Side-chain substitutions in a minibinder against a bacterial virulence factor domain-containing protein

The target is a bacterial virulence factor domain-containing protein, possibly represented here by a single domain. Its binding site combines helical, strand and loop residues.

Target sequence: MAKVKVMYWKEIPVQVQAQDDGTLPVTVPLDARFQQGVDAIAMSDGSMGSDDYLMAWEWHEYGDVEEEARAAAEAVAARFNEGFPADFVSRIRRMENAGERDGTPGAVNHWLDEKQ

Starting minibinder, 94 residues: SGKFDVTKMSPEKKEELGRRIEKQIDDTEVEPGVITEEDKEELKRQLREVLSPATNKAAQRKLVDLVEGASPAKQAKLPLQLKAFVRFLKPALQ

Backbone model:
Amino acid sequence: MAKVKVMYWKEIPVQVQAQDDGTLPVTVPLDARFQQGVDAIAMSDGSMGSDDYLMAWEWHEYGDVEEEARAAAEAVAARFNEGFPADFVSRIRRMENAGERDGTPGAVNHWLDEKQ
Amino acid sequence: SGKFDVTKMSPEKKEELGRRIEKQIDDTEVEPGVITEEDKEELKRQLREVLSPATNKAAQRKLVDLVEGASPAKQAKLPLQLKAFVRFLKPALQ
């Protein structure tokens, strides 16, 4: 049983970490499109070049997975890589323009459930 | 004159940033030929120098050089938040 966390920049996931008790954590990065999305949003929301950008990197608990740490991290990373919408940057921009953006970890994770 | 200036960060934000990045360095697995305990200790020492009230451009440049001068294999092991911090420091040093 591994404890799994996800590193977010605001609401955008970027890497997965899983840990078995008493071991060092295993870290698996998400696909490059996620960091590219962070950069795109940071440029448009004014975060780039400010301490807001630096302080917005947060771990958020995902849950326990009934696998060893590496298998757990890879499985959760695959879920984000495969299920997170291809147009997530456009969605975030639309939400921001509408004053509806919640830039916190997990705020848009329900998007994973749209095409399971 | 870069836009980012670490000396303008509040002491509280600098302390928290340092704590988070040092934890991530501590959690980085040593790999012979890629990243060693000595590398991890040097990174933490230089990070502390950059975040101290006595920081200067030379200390900041040294941390940037340690991270961006690392091999691709070592860079892949370094914490994301450390690399983000270095990306912000670099323009201000040119």
């Amino acid at each position: 049983m591994a404890k799994v966390k996800v590193m977010y920049w605001k609401e955008i996931p970027v890497q997965v970490q899983a840990q078995d008790d008493g071991t060092l954590p295993v870290t698996v990065p998400l696909d490059a499109r996620f960091q590219q999305g962070v950069d795109a949003i940071a440029m448009s929301d004014g975060s780039m070049g400010s301490d807001d950008y630096l302080m917005a990197w947060e771990w958020h608990e995902y849950g326990d997975v009934e696998e060893e740490a590496r298998a757990a991290a890879e499985a959760v990373a695959a879920r984000f890589n495969e299920g997170f919408p291809a147009d997530f940057v456009s969605r975030i921009r639309r939400m921001e323009n509408a004053g509806e953006r919640d830039g916190t970890p997990g705020a848009v994770n329900h998007w994973l459930d749209e095409k399971q | 004159s870069g836009k980012f200036d670490v000396t303008k960060m509040s002491p509280e934000k600098k302390e928290e940033l340092g704590r988070r990045i040092e934890k991530q360095i501590d959690d980085t697995e040593v790999e012979p030929g890629v990243i060693t305990e000595e590398d991890k200790e040097e990174l933490k020492r230089q990070l502390r120098e950059v975040l101290s009230p006595a920081t200067n451009k030379a200390a900041q440049r040294k941390l940037v050089d340690l991270v961006e001068g690392a091999s691709p294999a070592k860079q892949a092991k370094l914490p994301l938040q450390l690399k983000a911090f270095v990306r912000f420091l670099k323009p201000a040093l040119q």

On the target, a loop spanning Met48 to Ser50 leads into helical Asp51, Tyr53, Leu54 and Met55. Strands supply Met7, Val14, Gln15, Trp57 and Trp59, another loop presents Leu24 and Pro25, and Asp39 lies in a helix.

Each round alters the incumbent, the best design so far. All structures, and every gain, loss or tie described, are computed estimates rather than measurements.

1. The binder changes phenylalanine 4 to alanine and phenylalanine 88 to histidine. Loop residue Phe4 touches target Gly49 and Leu54, while Phe88, in helix 5, covers Met48 to Ser50, Tyr53 and Leu54. Predicted binding is about the same. Ala4 meets target Ser50 and His88 keeps Tyr53 and Leu54, suggesting that the broader phenylalanine coverage is dispensable.

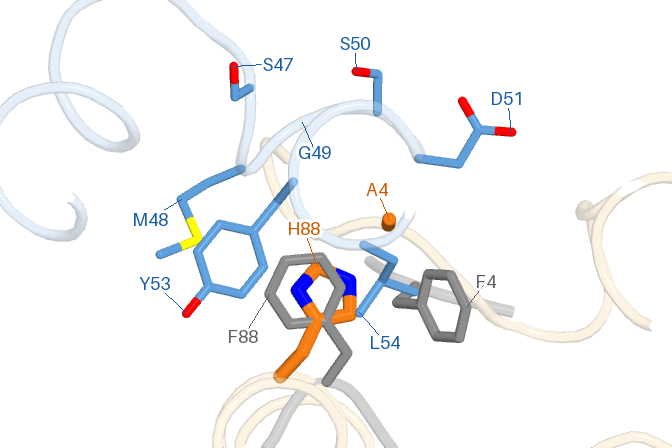
Phenylalanine 88 to histidine and phenylalanine 4 to alanine, old side chains gray and new orange, with target residues including Ser50, Tyr53 and Leu54 in blue. Only one of the repeated predictions is pictured each time, with dashes for its possible hydrogen bonds; only those that persist from model to model count as bonds in the text.

2. Two loop substitutions follow, lysine 3 to glutamine and glutamate 29 to serine. Lys3 has no lasting target contact, and Glu29 grazes target Leu24. The variant ranks about level with the incumbent. Gln3 remains unengaged and Ser29 only brushes target Pro25.

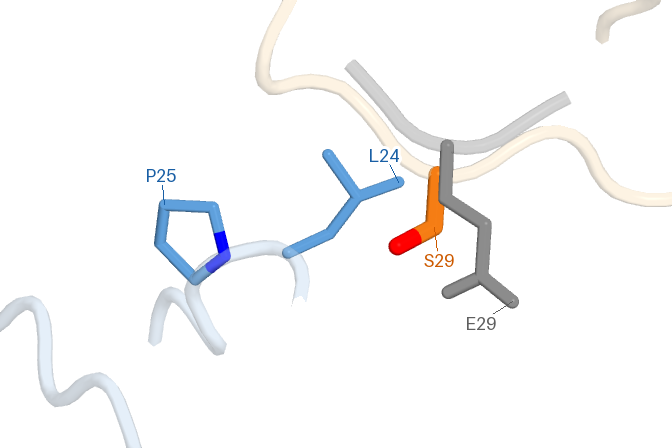
Glutamate 29 to serine, beside target Leu24 and Pro25.

3. Helix 5 changes leucine 80 to isoleucine and glutamine 81 to isoleucine. Leu80 rests on target Val14 and Gln15; Gln81 lies against Trp57 and hydrogen-bonds to the Leu54 backbone. Predicted affinity hardly moves. Both isoleucines touch target Trp57, perhaps offsetting the lost bond and binder Ala84's lost contact with that ring.

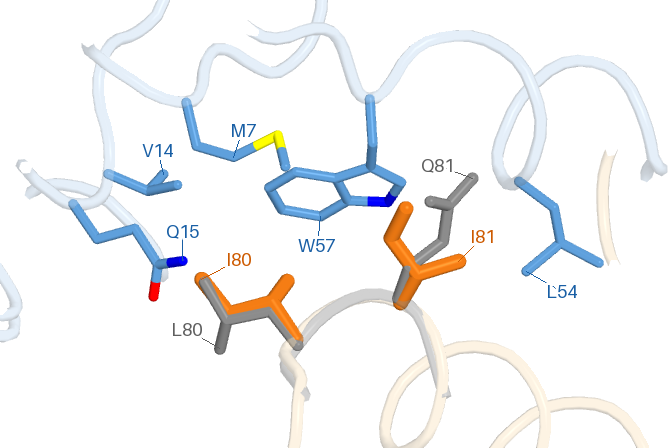
Leucine 80 and glutamine 81 to isoleucine, near target Val14, Gln15, Leu54 and Trp57.

4. This round pairs aspartate 27 to isoleucine, in helix 1, with glutamate 29 to leucine. Asp27 sits against target Pro25, while Glu29 skims Leu24. Predicted binding is essentially unchanged. Ile27 retains Pro25, Leu29 settles on Leu24 and binder Gln24 reaches target Trp59, so extra nonpolar contact here seems to add little.

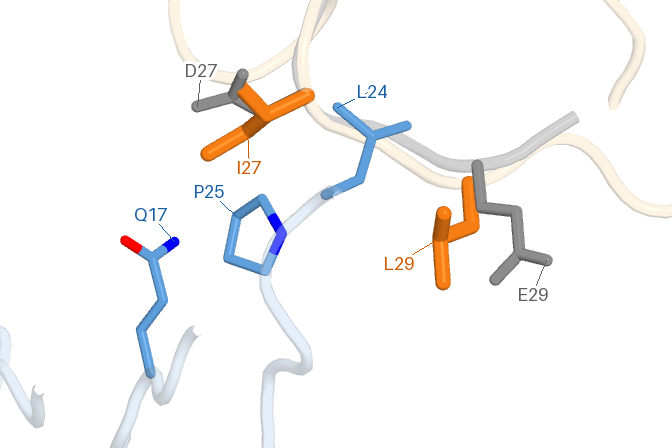
Aspartate 27 to isoleucine and glutamate 29 to leucine, with target Leu24 and Pro25.

5. Glutamate 16 to valine alters a helix 1 residue lying against target Met55. The result is a comparable predicted binder. Valine keeps the contact, which apparently needs no charge.

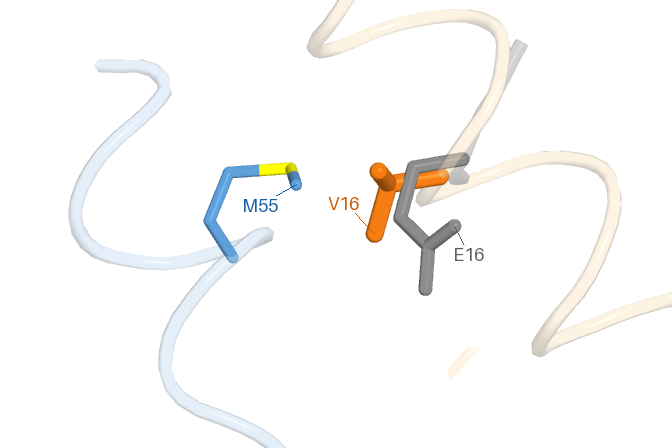
Glutamate 16 to valine, beside target Met55.

6. Glutamine 81 to valine accompanies arginine 87 to histidine in helix 5. Gln81 engages target Leu54 and Trp57, and Arg87 forms a salt bridge with target Asp39. Predicted binding is weaker. Val81 keeps only Trp57, and His87 has no stable partner. Since round 3 tolerates losing the Gln81 hydrogen bond, the broken salt bridge is the likelier cause.

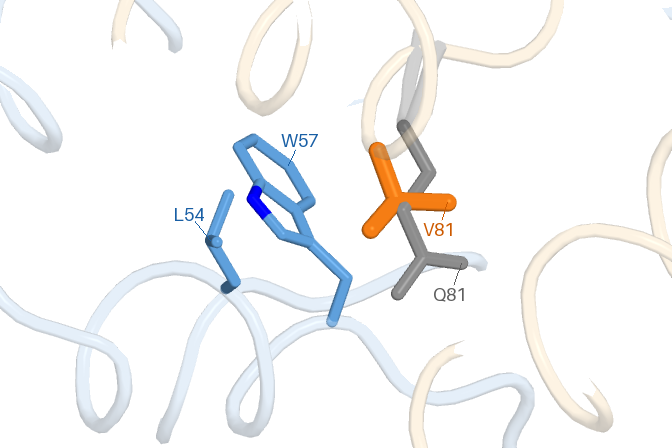
Glutamine 81 to valine, with target Leu54 and Trp57.

7. The substitutions are glutamine 24 to leucine, in helix 1, and glutamate 29 to isoleucine. Gln24 lightly touches target Met7 and Trp59, as Glu29 does target Leu24. The design ranks worse. The new leucine lies on Trp59 and the isoleucine on target Leu24, contacts that do not explain the decline.

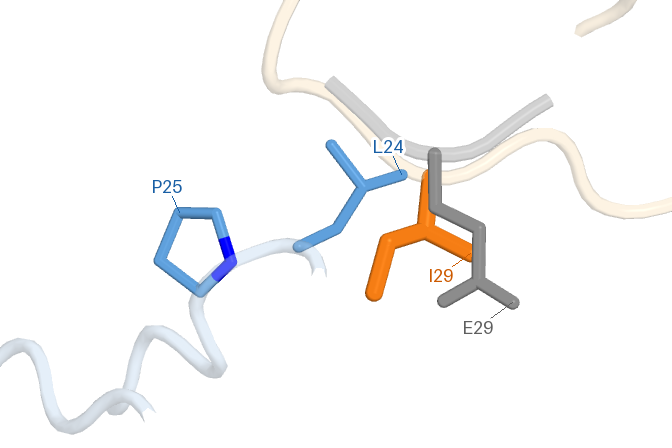
Glutamate 29 to isoleucine, near target Leu24 and Pro25.

8. Methionine 9 to isoleucine is combined with aspartate 27 to tyrosine. Loop residue Met9 contacts target Asp51, and Asp27 contacts target Pro25. Predicted affinity is lower. Ile9 preserves its contact, but Tyr27 merely skims target Lys5, Gln17 and Pro25. The bulky ring may fit poorly, although neither substitution is tested alone.

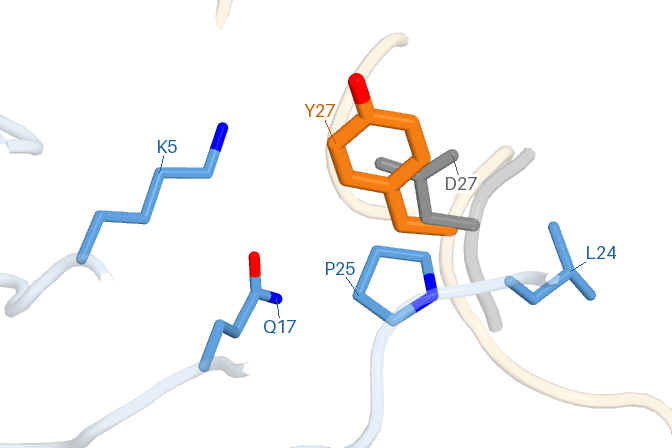
Aspartate 27 to tyrosine, with target Lys5, Gln17 and Pro25.

9. Glutamate 29 to glutamine replaces the loop carboxylate that grazes target Leu24. Predicted binding is stronger, and this variant becomes the incumbent. Gln29 rests against Leu24 and hydrogen-bonds to the target backbone at Leu24 and Pro25. An amide can donate to backbone carbonyls, which plausibly distinguishes it from glutamate, leucine and isoleucine; serine may be too short.

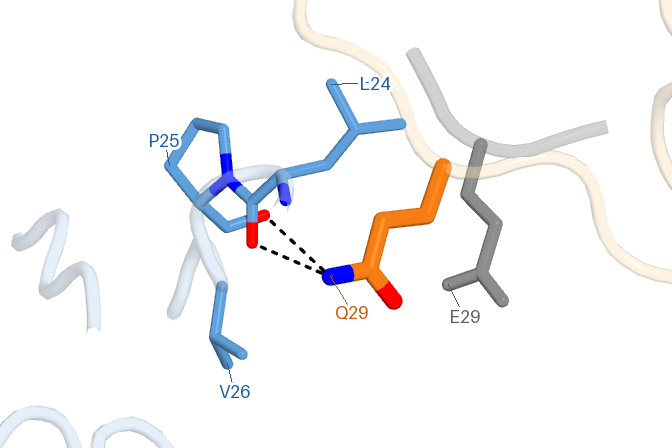
Glutamate 29 to glutamine, alongside target Leu24, Pro25 and Val26.

10. Aspartate 26 to tyrosine, in helix 1, comes with leucine 80 to histidine. Asp26 scarcely reaches target Leu24, while Leu80 lies on target Val14 and Gln15. This is a far poorer predicted binder. Tyr26 stays peripheral, whereas His80 adds contact with target Trp57 and a hydrogen bond to Gln15. Burying a polar ring may cost more than these repay, but the tyrosine could also contribute.

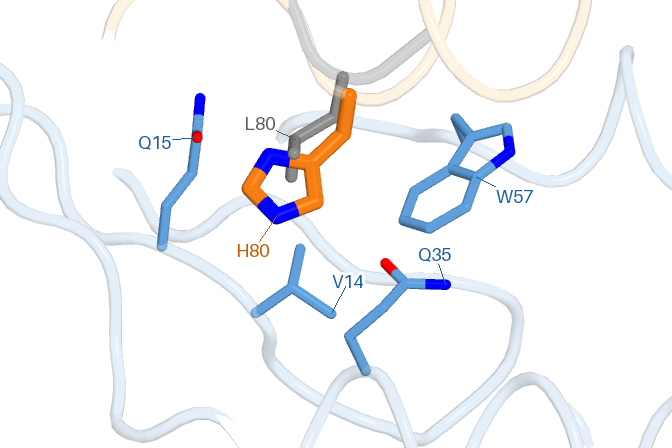
Leucine 80 to histidine, among target Val14, Gln15 and Trp57.

11. Helix 1 changes glutamine 24 to arginine and aspartate 27 to asparagine. Gln24 brushes target Met7 and Trp59, and Asp27 leans on target Pro25. The pair ranks worse. Arg24 reaches Met7 and bonds to the target Trp57 backbone, but Asn27 disengages. Binder Arg20 loses its own bond to Trp57 and Gln29 its backbone bonds, so disruption of neighbours may be responsible.

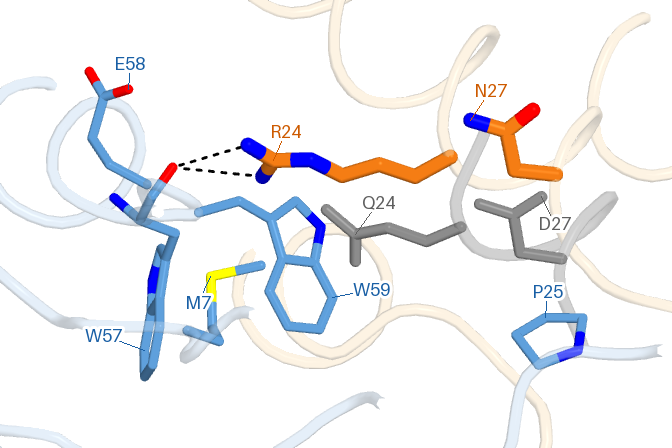
Glutamine 24 to arginine and aspartate 27 to asparagine, with target Met7, Pro25 and Trp57.

12. Leucine 17 to glycine joins phenylalanine 88 to methionine. Leu17, in helix 1, touches target Leu54 and Met55; Phe88 spans target Met48 to Ser50, Tyr53 and Leu54. Predicted affinity stays similar. Gly17 hardly reaches Met55, and Met88 keeps Tyr53 and Leu54. Binder Met9 takes over from Phe4 on Leu54, possibly compensating.

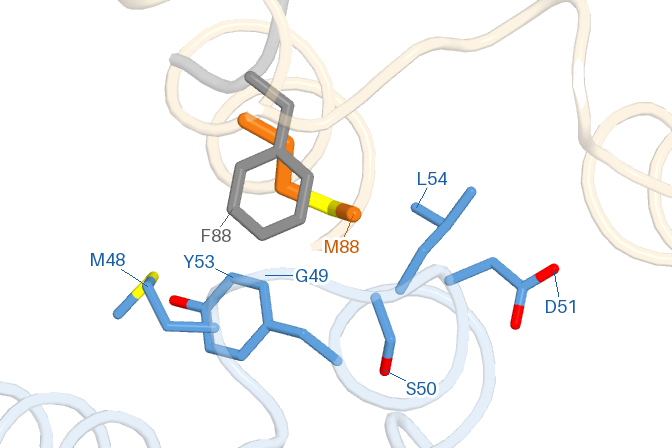
Phenylalanine 88 to methionine, near target Gly49, Tyr53 and Leu54.

13. Helix 5 changes phenylalanine 85 to leucine and phenylalanine 88 to glutamine. Both rings touch target Leu54, with Phe88 also covering Tyr53 and the preceding loop. The variant is a better predicted binder, and both substitutions carry forward. Leu85 keeps Leu54, while Gln88 contacts target Gly49, Tyr53 and Leu54 and hydrogen-bonds to the Gly49 and Ser50 backbone. These bonds may help, even as binder Gln29 loses its bond to target Leu24, but neither substitution is isolated.

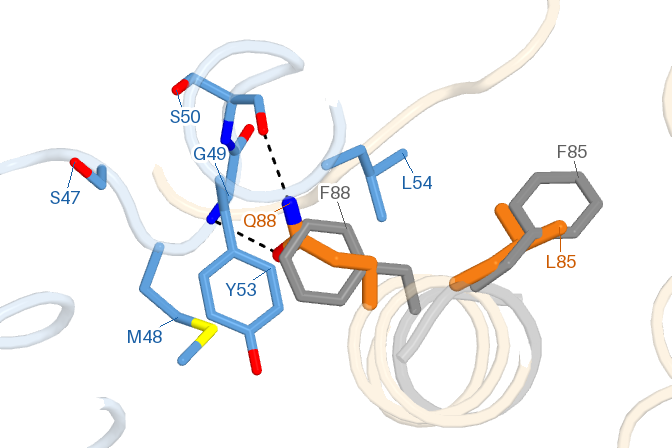
Phenylalanine 88 to glutamine and phenylalanine 85 to leucine, with target Gly49, Ser50 and Leu54.

14. Leucine 80 to isoleucine is paired with glutamine 88 to leucine. Leu80 now touches target Val14, Gln15 and Trp57, and Gln88 bonds to target Gly49 and Ser50. Predicted binding holds roughly steady. Ile80 adds target Met7, while Leu88 keeps only Tyr53 and Leu54. Either added packing compensates, or the Gln88 bonds matter less than round 13 suggests.

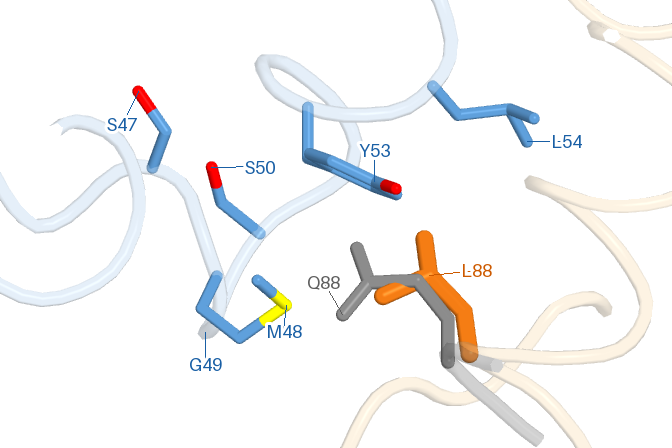
Glutamine 88 to leucine, beside target Gly49, Ser50, Tyr53 and Leu54.

15. The binder changes glutamine 24 to aspartate and leucine 85 to phenylalanine. Gln24 just reaches target Met7, and Leu85 lies on target Leu54. Predicted affinity is higher, making this the incumbent. Asp24 hydrogen-bonds to target Trp59, presumably accepting from the indole NH, while Phe85 keeps Leu54. Binder Gln81 gains target Met7 but loses its backbone bond, and Gln29 regains its bond to target Leu24. The aspartate is a plausible cause, though the restored ring may share the credit.

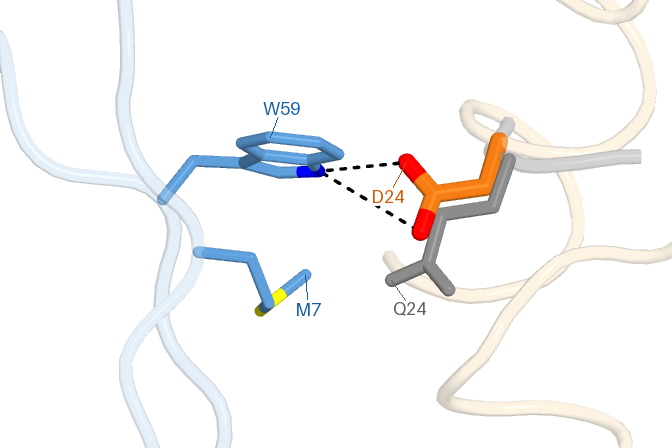
Glutamine 24 to aspartate, with target Met7 and Trp59.

16. Methionine 9 to arginine accompanies alanine 84 to valine. Met9 touches target Asp51, and Ala84, in helix 5, sits against target Tyr53 and Trp57. Weaker predicted binding results. Arg9 gains a salt bridge to Asp51 and Val84 keeps both aromatic partners, but binder Gln88 loses its hold on target Gly49 and Ser50. The larger valine may nudge the helix out of position.

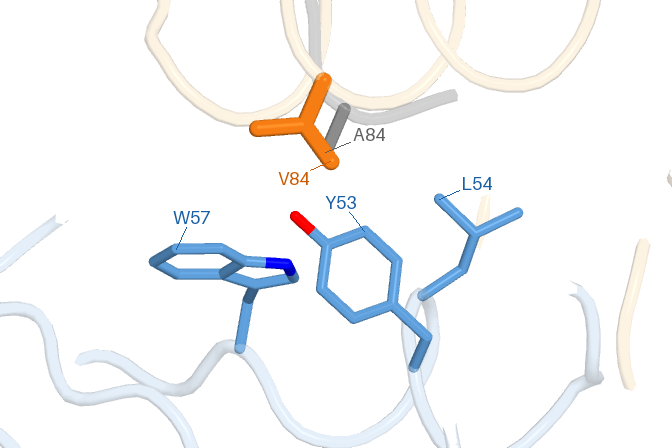
Alanine 84 to valine, near target Tyr53, Leu54 and Trp57.

17. Arginine 20 to lysine is combined with leucine 80 to isoleucine. Arg20, in helix 1, hydrogen-bonds to the target backbone at Met55 and Trp57; Leu80 contacts target Val14, Gln15 and Trp57. The variant ranks about equally, and the incumbent stays. Ile80 keeps the same partners and Lys20 bonds only to Trp57, while binder Leu17 leaves Met55, suggesting that these Met55 contacts are expendable.

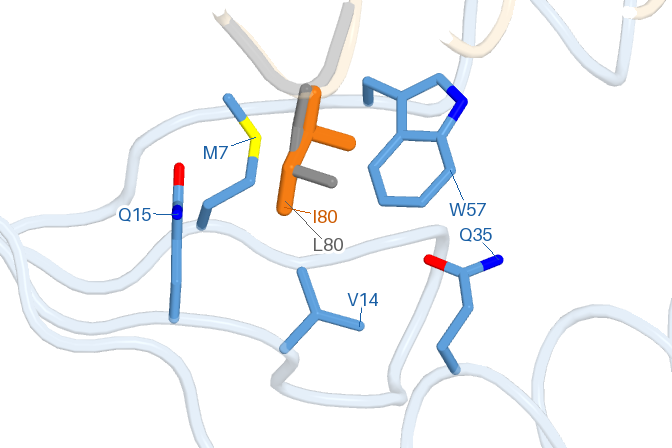
Leucine 80 to isoleucine, among target Val14, Gln15 and Trp57.

The best design is that of round 15, which ranks far better than the start and has a confidently predicted interface. It carries glutamine 24 to aspartate, glutamate 29 to glutamine and phenylalanine 88 to glutamine.

Final sequence: SGKFDVTKMSPEKKEELGRRIEKDIDDTQVEPGVITEEDKEELKRQLREVLSPATNKAAQRKLVDLVEGASPAKQAKLPLQLKAFVRQLKPALQ

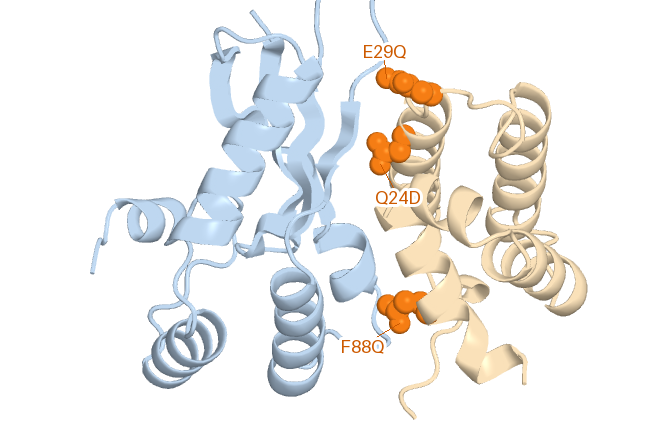
The whole final complex, with the target pale blue, the binder pale orange and side chains differing from the start as orange spheres.

The predictions favor a binder that combines nonpolar packing with well-placed polar groups. Binder Leu80, Gln81, Ala84 and Phe85 cover the target surface around Val14, Tyr53, Leu54 and Trp57, while Lys13 and Arg87 pair with target Asp51 and Asp39, and arginine or lysine at 20 reaches the target backbone. The clearest preference is for glutamine at binder position 29. Aspartate at 24 and glutamine at 88 are supported only by paired substitutions, and leucine may serve at 88 too. With the same caution about pairs, the predictions favor keeping methionine at 9, an aliphatic residue at 80, alanine at 84 and arginine at 87, and avoiding leucine or arginine at 24, tyrosine or asparagine at 27, and especially histidine at 80 together with tyrosine at 26.